# Fitting a nanobody to a bacterial PilZ domain protein

The surface this nanobody covers is largely helical, mixing hydrophobic and charged side chains, with strands and loops alongside. It belongs to a bacterial protein containing a type IV pilus assembly PilZ domain.

Target sequence: MDEKRGSVRWNIILPIRYMGFAKHNEGYARTKDLSTTGACVETVEKHEPGDKLNVMFEFPDVEGTVCVESEVIWQKHSQGFQEEYNYLTGLAFRRIRDCHKQCILDYVIDHHPQQLRERWWQGV

Starting nanobody: EVQLVESGGGTVQPGGSLRLSCEVSGTDVSIYSMGWDRQAPGKQRELVATITRTGIISYADSVKGRFAISRDKDKNTVYLEMNNLKPEDTAVYYCDVGQSGASSGDIYMSWGQGTQVTVSS

Predicted starting complex, target first:
């Protein structure tokens, strides 16, 4: 229980914006999960592993935009024809400041207190 | 090292009141969340109430309007005022605290040993 582990992923649905080098690598997405090192996001557009994206978070309790440099690790096509988001996209955060990591953790504490406690009760 | 000292449990008749206290000590670390959970015999542990450092409060639906959480920030103490108690409120009540660190990428929870609340019918 006292072993240091990699970052925990939280089941959080949060709208985000992203912007890449190519003009077709920008848009809107929403998270399915989120950690301090990465996220699984639903995107409208197809992306390729290795694509670099700047992810922009608008946390409700933080003034201003939290911008994180990320890289697409994987993508998979979703089967939801009635959903506007057609792809699941795995992102690794390649450059994220400690103050921005803290914004993610504060959001979990403030807005997902049940998920936080349930994780610990179930033997994490 | 974090220490949690719970008090205020006991036996009360239905409709009665109790006030639980939890004092957190022995730490210089930032505490971001405090709260109360409970567990009745044979049941899953459940969140009862939480309060964050900034004063955001949340309650389980089963206790809304009957329980009130509050915090003394200067003493790192959280309280649970329990009114109109019912037999289904019988449980061990645990104080919790949440701490976080950006370098670890996680939120760490600590609990006390619990205090028994019994509502006899």

All structures and binding outcomes here are computed, not measured. Numbering runs sequentially along each chain rather than by an antibody scheme. Each mutant carries replacements in the current lead, the best binder so far, beginning with the starting nanobody.

## Mutant 1

Problem: Binder Gly35 grazes target Arg117, while binder Ser100 hydrogen-bonds to target Gln102 and rests against Leu105. With methionine in place of Gly35 and leucine in place of Ser100, is affinity gained or lost?

Solution: Predicted affinity falls sharply, and no reliable pose emerges. Leucine cannot make serine's side-chain hydrogen bond, and methionine may crowd the target's arginine.

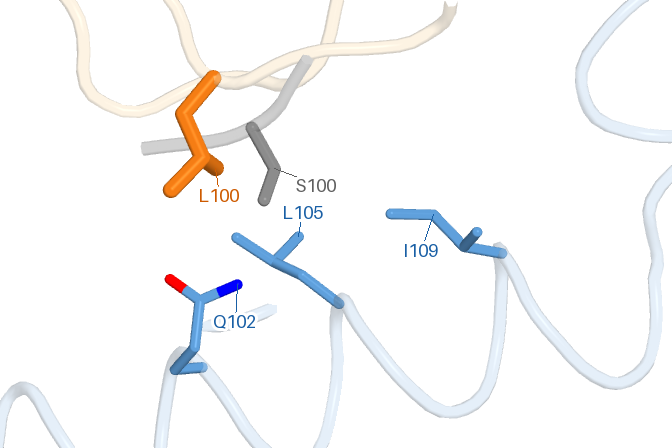
Leucine (orange) in place of Ser100 (gray), overlaid on the lead's pose, near target Gln102, Leu105 and Ile109 (blue). These views use one predicted model apiece and draw its polar contacts as dashes; the text follows the consensus of the predictions, so the two can differ.

## Mutant 2

Problem: Binder Ser100 bonds to target Gln102, and binder Ile107 nestles among target Leu105, Val108, Ile109 and Leu116. With tyrosine in place of Ser100 and valine in place of Ile107, both in CDR3, how does binding compare with the current lead's?

Solution: It is predicted to be far worse, with placement uncertain. Tyrosine may be too long for serine's bond, and valine may underfill the hydrophobic patch.

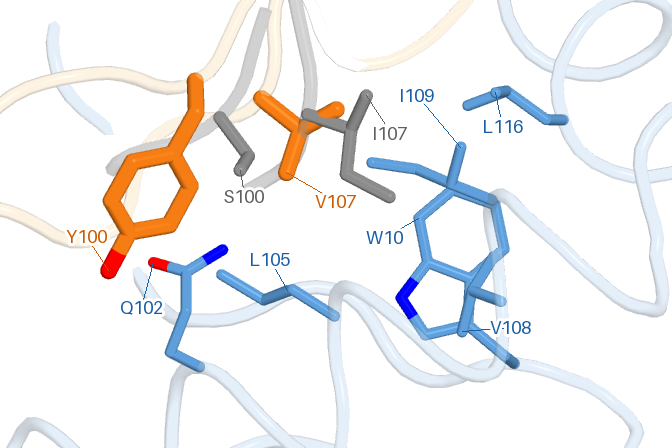
Tyrosine in place of Ser100 and valine in place of Ile107, overlaid near target Gln102, Leu105 and Leu116.

## Mutant 3

Problem: Binder Gly105 skims target Ser7, Val8, Thr36 and Leu105; binder Asp106 forms a salt bridge with target Arg119. Would histidine in place of Gly105 and serine in place of Asp106 raise or lower binding?

Solution: A large drop is expected. No dependable pose shows why, though added bulk and lost charge are both plausible causes.

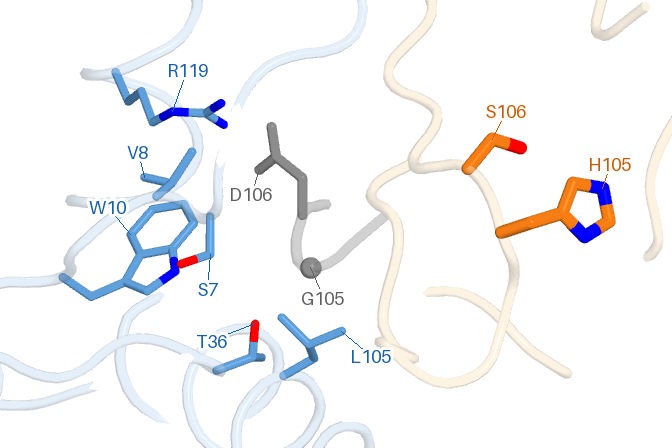
Histidine in place of Gly105 and serine in place of Asp106, overlaid near target Thr36 and Arg119.

## Mutant 4

Problem: Binder Thr50 touches target Pro113 and Arg117, and binder Asp106 pairs with target Arg119. Do proline in place of Thr50 and tryptophan in place of Asp106 leave binding unchanged?

Solution: No, computed binding drops steeply, and the pose is uncertain. Proline may distort the CDR2 backbone, while tryptophan cannot form a salt bridge.

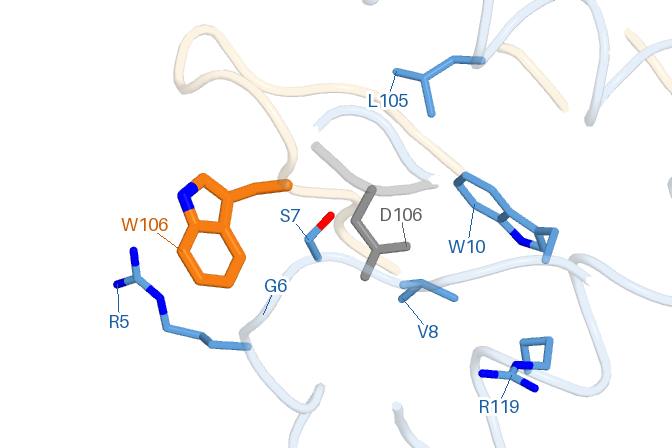
Tryptophan in place of Asp106, near target Val8, Trp10 and Arg119.

## Mutant 5

Problem: Binder Tyr32 leans on target Ile109, and binder Ile107 fills the hydrophobic patch. Given glutamate in place of Tyr32 and tryptophan in place of Ile107, which binds more tightly, mutant or current lead?

Solution: The current lead, by prediction. Glu32 still touches target Ile109 but approaches target Asp106, suggesting repulsion. Trp107 misses target Val108, and the bridge to target Arg119 disappears.

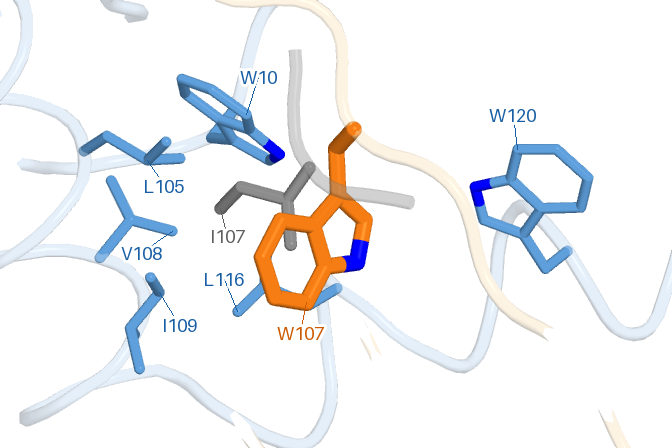
Tryptophan in place of Ile107, near target Leu105, Val108, Ile109 and Leu116.

## Mutant 6

Problem: Binder Ser33 hydrogen-bonds to target Arg117, and binder Ala102 touches target Asp98. With tyrosine in place of Ser33 and glycine in place of Ala102, is affinity gained or lost?

Solution: Much of the modelled affinity is lost, along with any trustworthy pose. Tyrosine may not fit beside the arginine, and glycine may loosen CDR3.

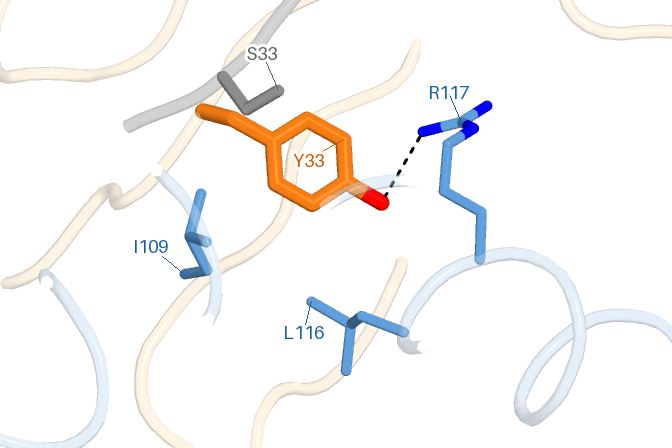
Tyrosine in place of Ser33, near target Ile109, Leu116 and Arg117.

## Mutant 7

Problem: Binder Thr52 rests on target Asp110, and binder Asp106 bridges to target Arg119. With valine in place of Thr52 and glutamate in place of Asp106, how does binding compare?

Solution: It is predicted to be better, and both replacements carry forward. Val52 keeps threonine's contact, while Glu106 gives up the bridge and only brushes target Leu105. The gain may arise elsewhere: binder Arg53 settles against target Asp106 and Asp110, and binder Ser100 hydrogen-bonds to target Asp106.

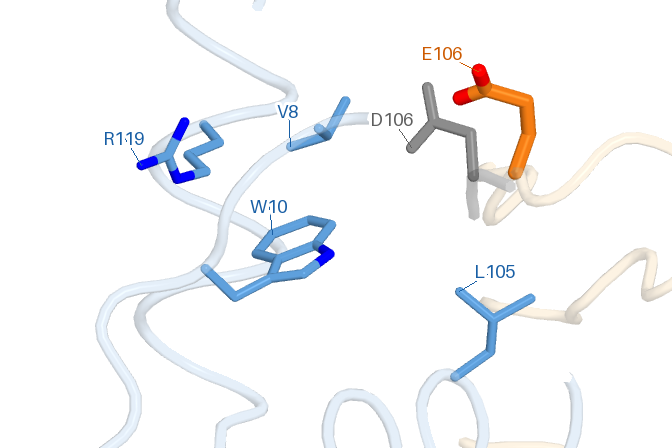
Glutamate in place of Asp106, near target Leu105 and Arg119.

## Mutant 8

Problem: Binder Ser33 bonds to target Arg117, and binder Thr50 meets target Pro113. Would aspartate in place of Ser33 and tryptophan in place of Thr50 raise or lower binding?

Solution: They are expected to lower it greatly, leaving no convincing pose. An acid could complement the arginine, but tryptophan's bulk may prevent that, or aspartate itself may fit poorly.

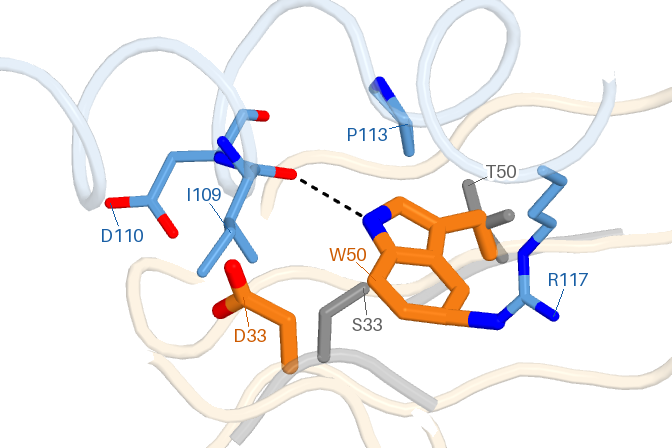
Aspartate in place of Ser33 and tryptophan in place of Thr50, near target Pro113 and Arg117.

## Mutant 9

Problem: In CDR2, Arg53 forms salt bridges with target Asp106 and Asp110, while binder Ser58 has no lasting contact. Do lysine in place of Arg53 and leucine in place of Ser58 leave binding unchanged?

Solution: No, predicted binding is far weaker, and placement is unreliable. Lysine keeps the charge but may not span both acids as arginine's broad tip does; leucine could also contribute.

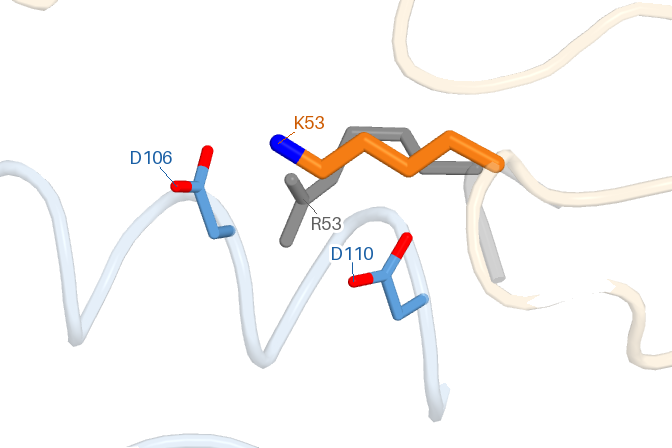
Lysine in place of Arg53, overlaid near target Asp106 and Asp110.

## Mutant 10

Problem: In CDR3, Gly98 and Gly101 lightly touch target Ile109 and Leu105, respectively. Given leucine in place of Gly98 and asparagine in place of Gly101, does the mutant or the current lead bind more tightly?

Solution: The mutant, as modelled, and it becomes the current lead. Leu98 lies against target Leu116 and Arg117, probably filling space that glycine leaves empty. Asn101 only grazes target Leu105, so leucine seems the likelier contributor, though neither is tested alone.

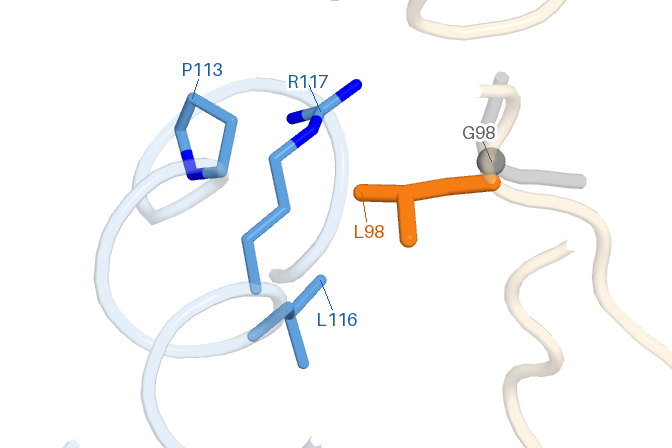
Leucine in place of Gly98, near target Leu116 and Arg117.

## Mutant 11

Problem: Binder Asp28 has no persistent contact, whereas binder Met109 lies against target Arg117, Trp120 and Trp121. With threonine in place of Asp28 and glycine in place of Met109, is affinity gained or lost?

Solution: Predicted affinity falls. Thr28 stays uninvolved, and Gly109 scarcely reaches target Trp120, so lost hydrophobic packing is the likely cause. Binder Arg53 also releases target Asp106.

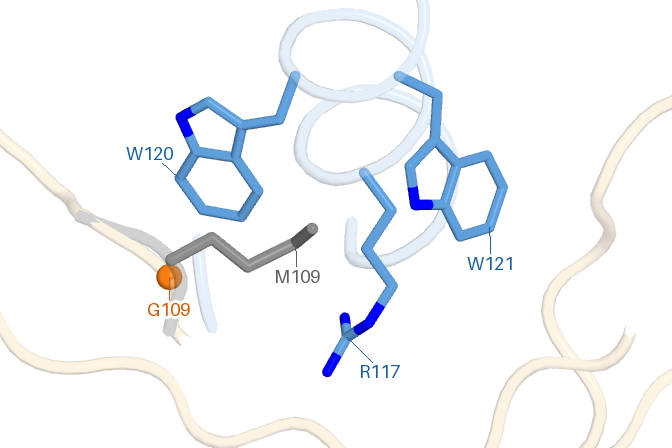
Glycine in place of Met109, near target Arg117, Trp120 and Trp121.

## Mutant 12

Problem: Binder Gly105 skims target Trp10, Thr36 and Leu105; binder Met109 covers target Arg117, Trp120 and Trp121. With tryptophan in place of Gly105 and lysine in place of Met109, how does binding compare?

Solution: It is computed to be far worse, although Trp105 reaches target Thr36, Ile96, Lys101, Ile104 and Leu105. Lys109 still touches target Trp120 and Trp121 but brings positive charge near Arg117. Repulsion or loop strain may outweigh the added packing.

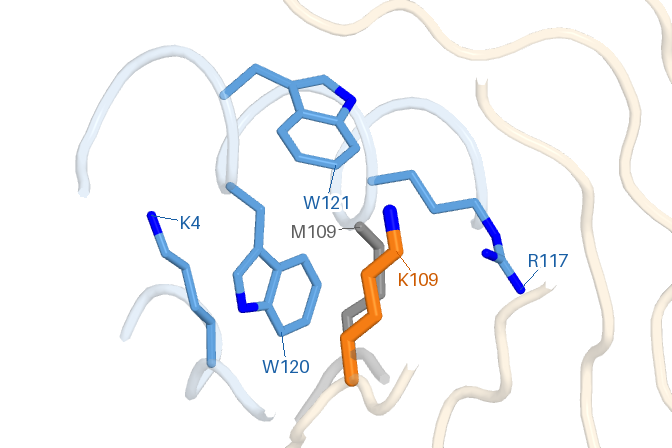
Lysine in place of Met109, near target Lys4, Arg117, Trp120 and Trp121.

## Mutant 13

Problem: Binder Gly35 and Glu106 just reach target Arg117 and Leu105, respectively. Would arginine in place of Gly35 and tyrosine in place of Glu106 raise or lower binding?

Solution: The prediction is much lower binding. Arg35 hydrogen-bonds to target Leu116's backbone and Tyr106 meets target Lys4, but the binder shifts, and its Asp37 and Arg45 leave target Trp121. Added bulk may force that move.

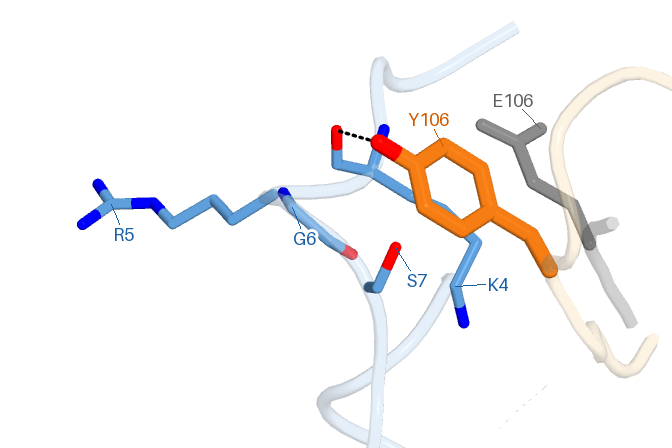
Tyrosine in place of Glu106, near target Lys4, Arg5, Gly6 and Ser7.

## Mutant 14

Problem: Binder Ser58 lacks a stable partner, and binder Ser103 hydrogen-bonds to target Asp98. Do tyrosine in place of Ser58 and arginine in place of Ser103 leave binding unchanged?

Solution: No, predicted binding goes up, and both replacements join the current lead. Tyr58 hydrogen-bonds to target Asp110's backbone and rests on Pro113, while binder Arg103 forms a salt bridge with target Asp98. Longer reach and complementary charge may both help, as may a new bridge from binder Asp37 to target Arg117.

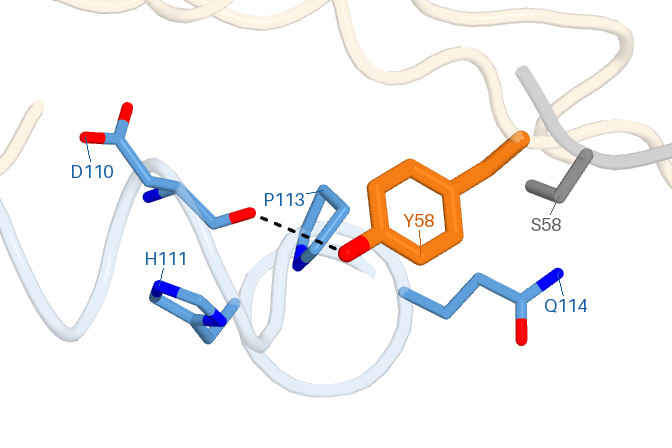
Tyrosine in place of Ser58, near target Asp110 and Pro113.

## Mutant 15

Problem: Binder Tyr59 grazes target Gln114, and binder Ala102 touches target Asp98. Given isoleucine in place of Tyr59 and glutamate in place of Ala102, which binds more tightly, mutant or current lead?

Solution: Neither; they are predicted to be about equal, so the current lead stays. Ile59 makes no consistent contact. Glu102 sits against target Asp98 despite their like charges, and the contacts do not explain why this is tolerated.

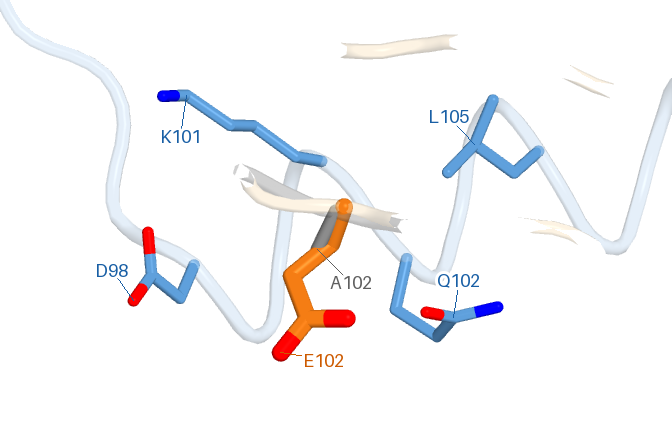
Glutamate in place of Ala102, near target Asp98 and Lys101.

## Mutant 16

Problem: Binder Asp96 forms a salt bridge with target Arg117, and binder Gly105 skims the surface around target Thr36. With arginine in place of Asp96 and alanine in place of Gly105, is affinity gained or lost?

Solution: Computed affinity falls heavily. Ala105 touches target Thr36, but binder Arg96 finds no lasting partner and the pose shifts. Charge reversal is a likely cause, though losing glycine may also matter.

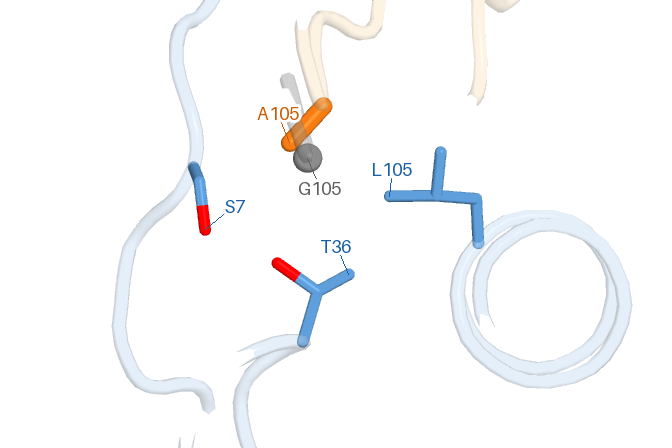
Alanine in place of Gly105, near target Ser7, Thr36 and Leu105.

## What this target wants

The best design is mutant 14, predicted to bind far better than the start. It carries the replacements Val52, Tyr58, Leu98, Asn101, Arg103 and Glu106.

Final sequence: EVQLVESGGGTVQPGGSLRLSCEVSGTDVSIYSMGWDRQAPGKQRELVATIVRTGIIYYADSVKGRFAISRDKDKNTVYLEMNNLKPEDTAVYYCDVLQSNARSGEIYMSWGQGTQVTVSS

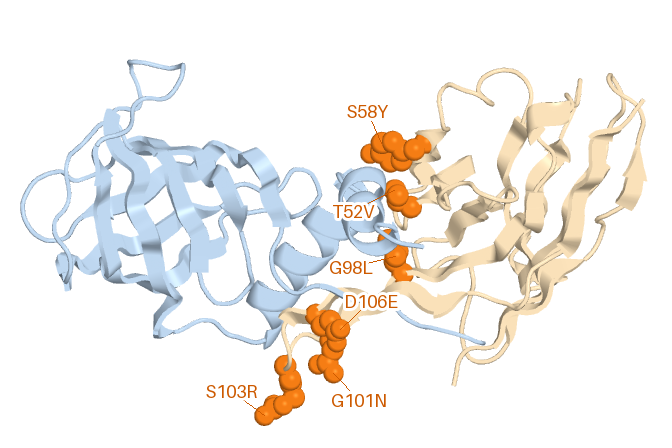
The final complex, with the target pale blue, the binder pale orange and replaced side chains as orange spheres.

The predictions favor a hydrophobic center, with binder Leu98, Ile107 and Met109 together covering target Leu105, Val108, Ile109, Leu116, Trp120 and Trp121. Framework residues Asp37, Arg45 and Trp111 also gather around target Trp121.

Around this center, they favor complementary charges: acids at binder positions 37 and 96 facing target Arg117, and arginines at 53 and 103 facing the target's aspartates. Binder Ser100 and Tyr58 add hydrogen bonds.

They disfavor enlarging binder Gly35 or Gly105, replacing Ser33, Thr50, Ser100 or Ile107, dropping the acid at binder position 106, and placing positive charge near target Arg117. Because the replacements come in pairs, each of these preferences remains an inference.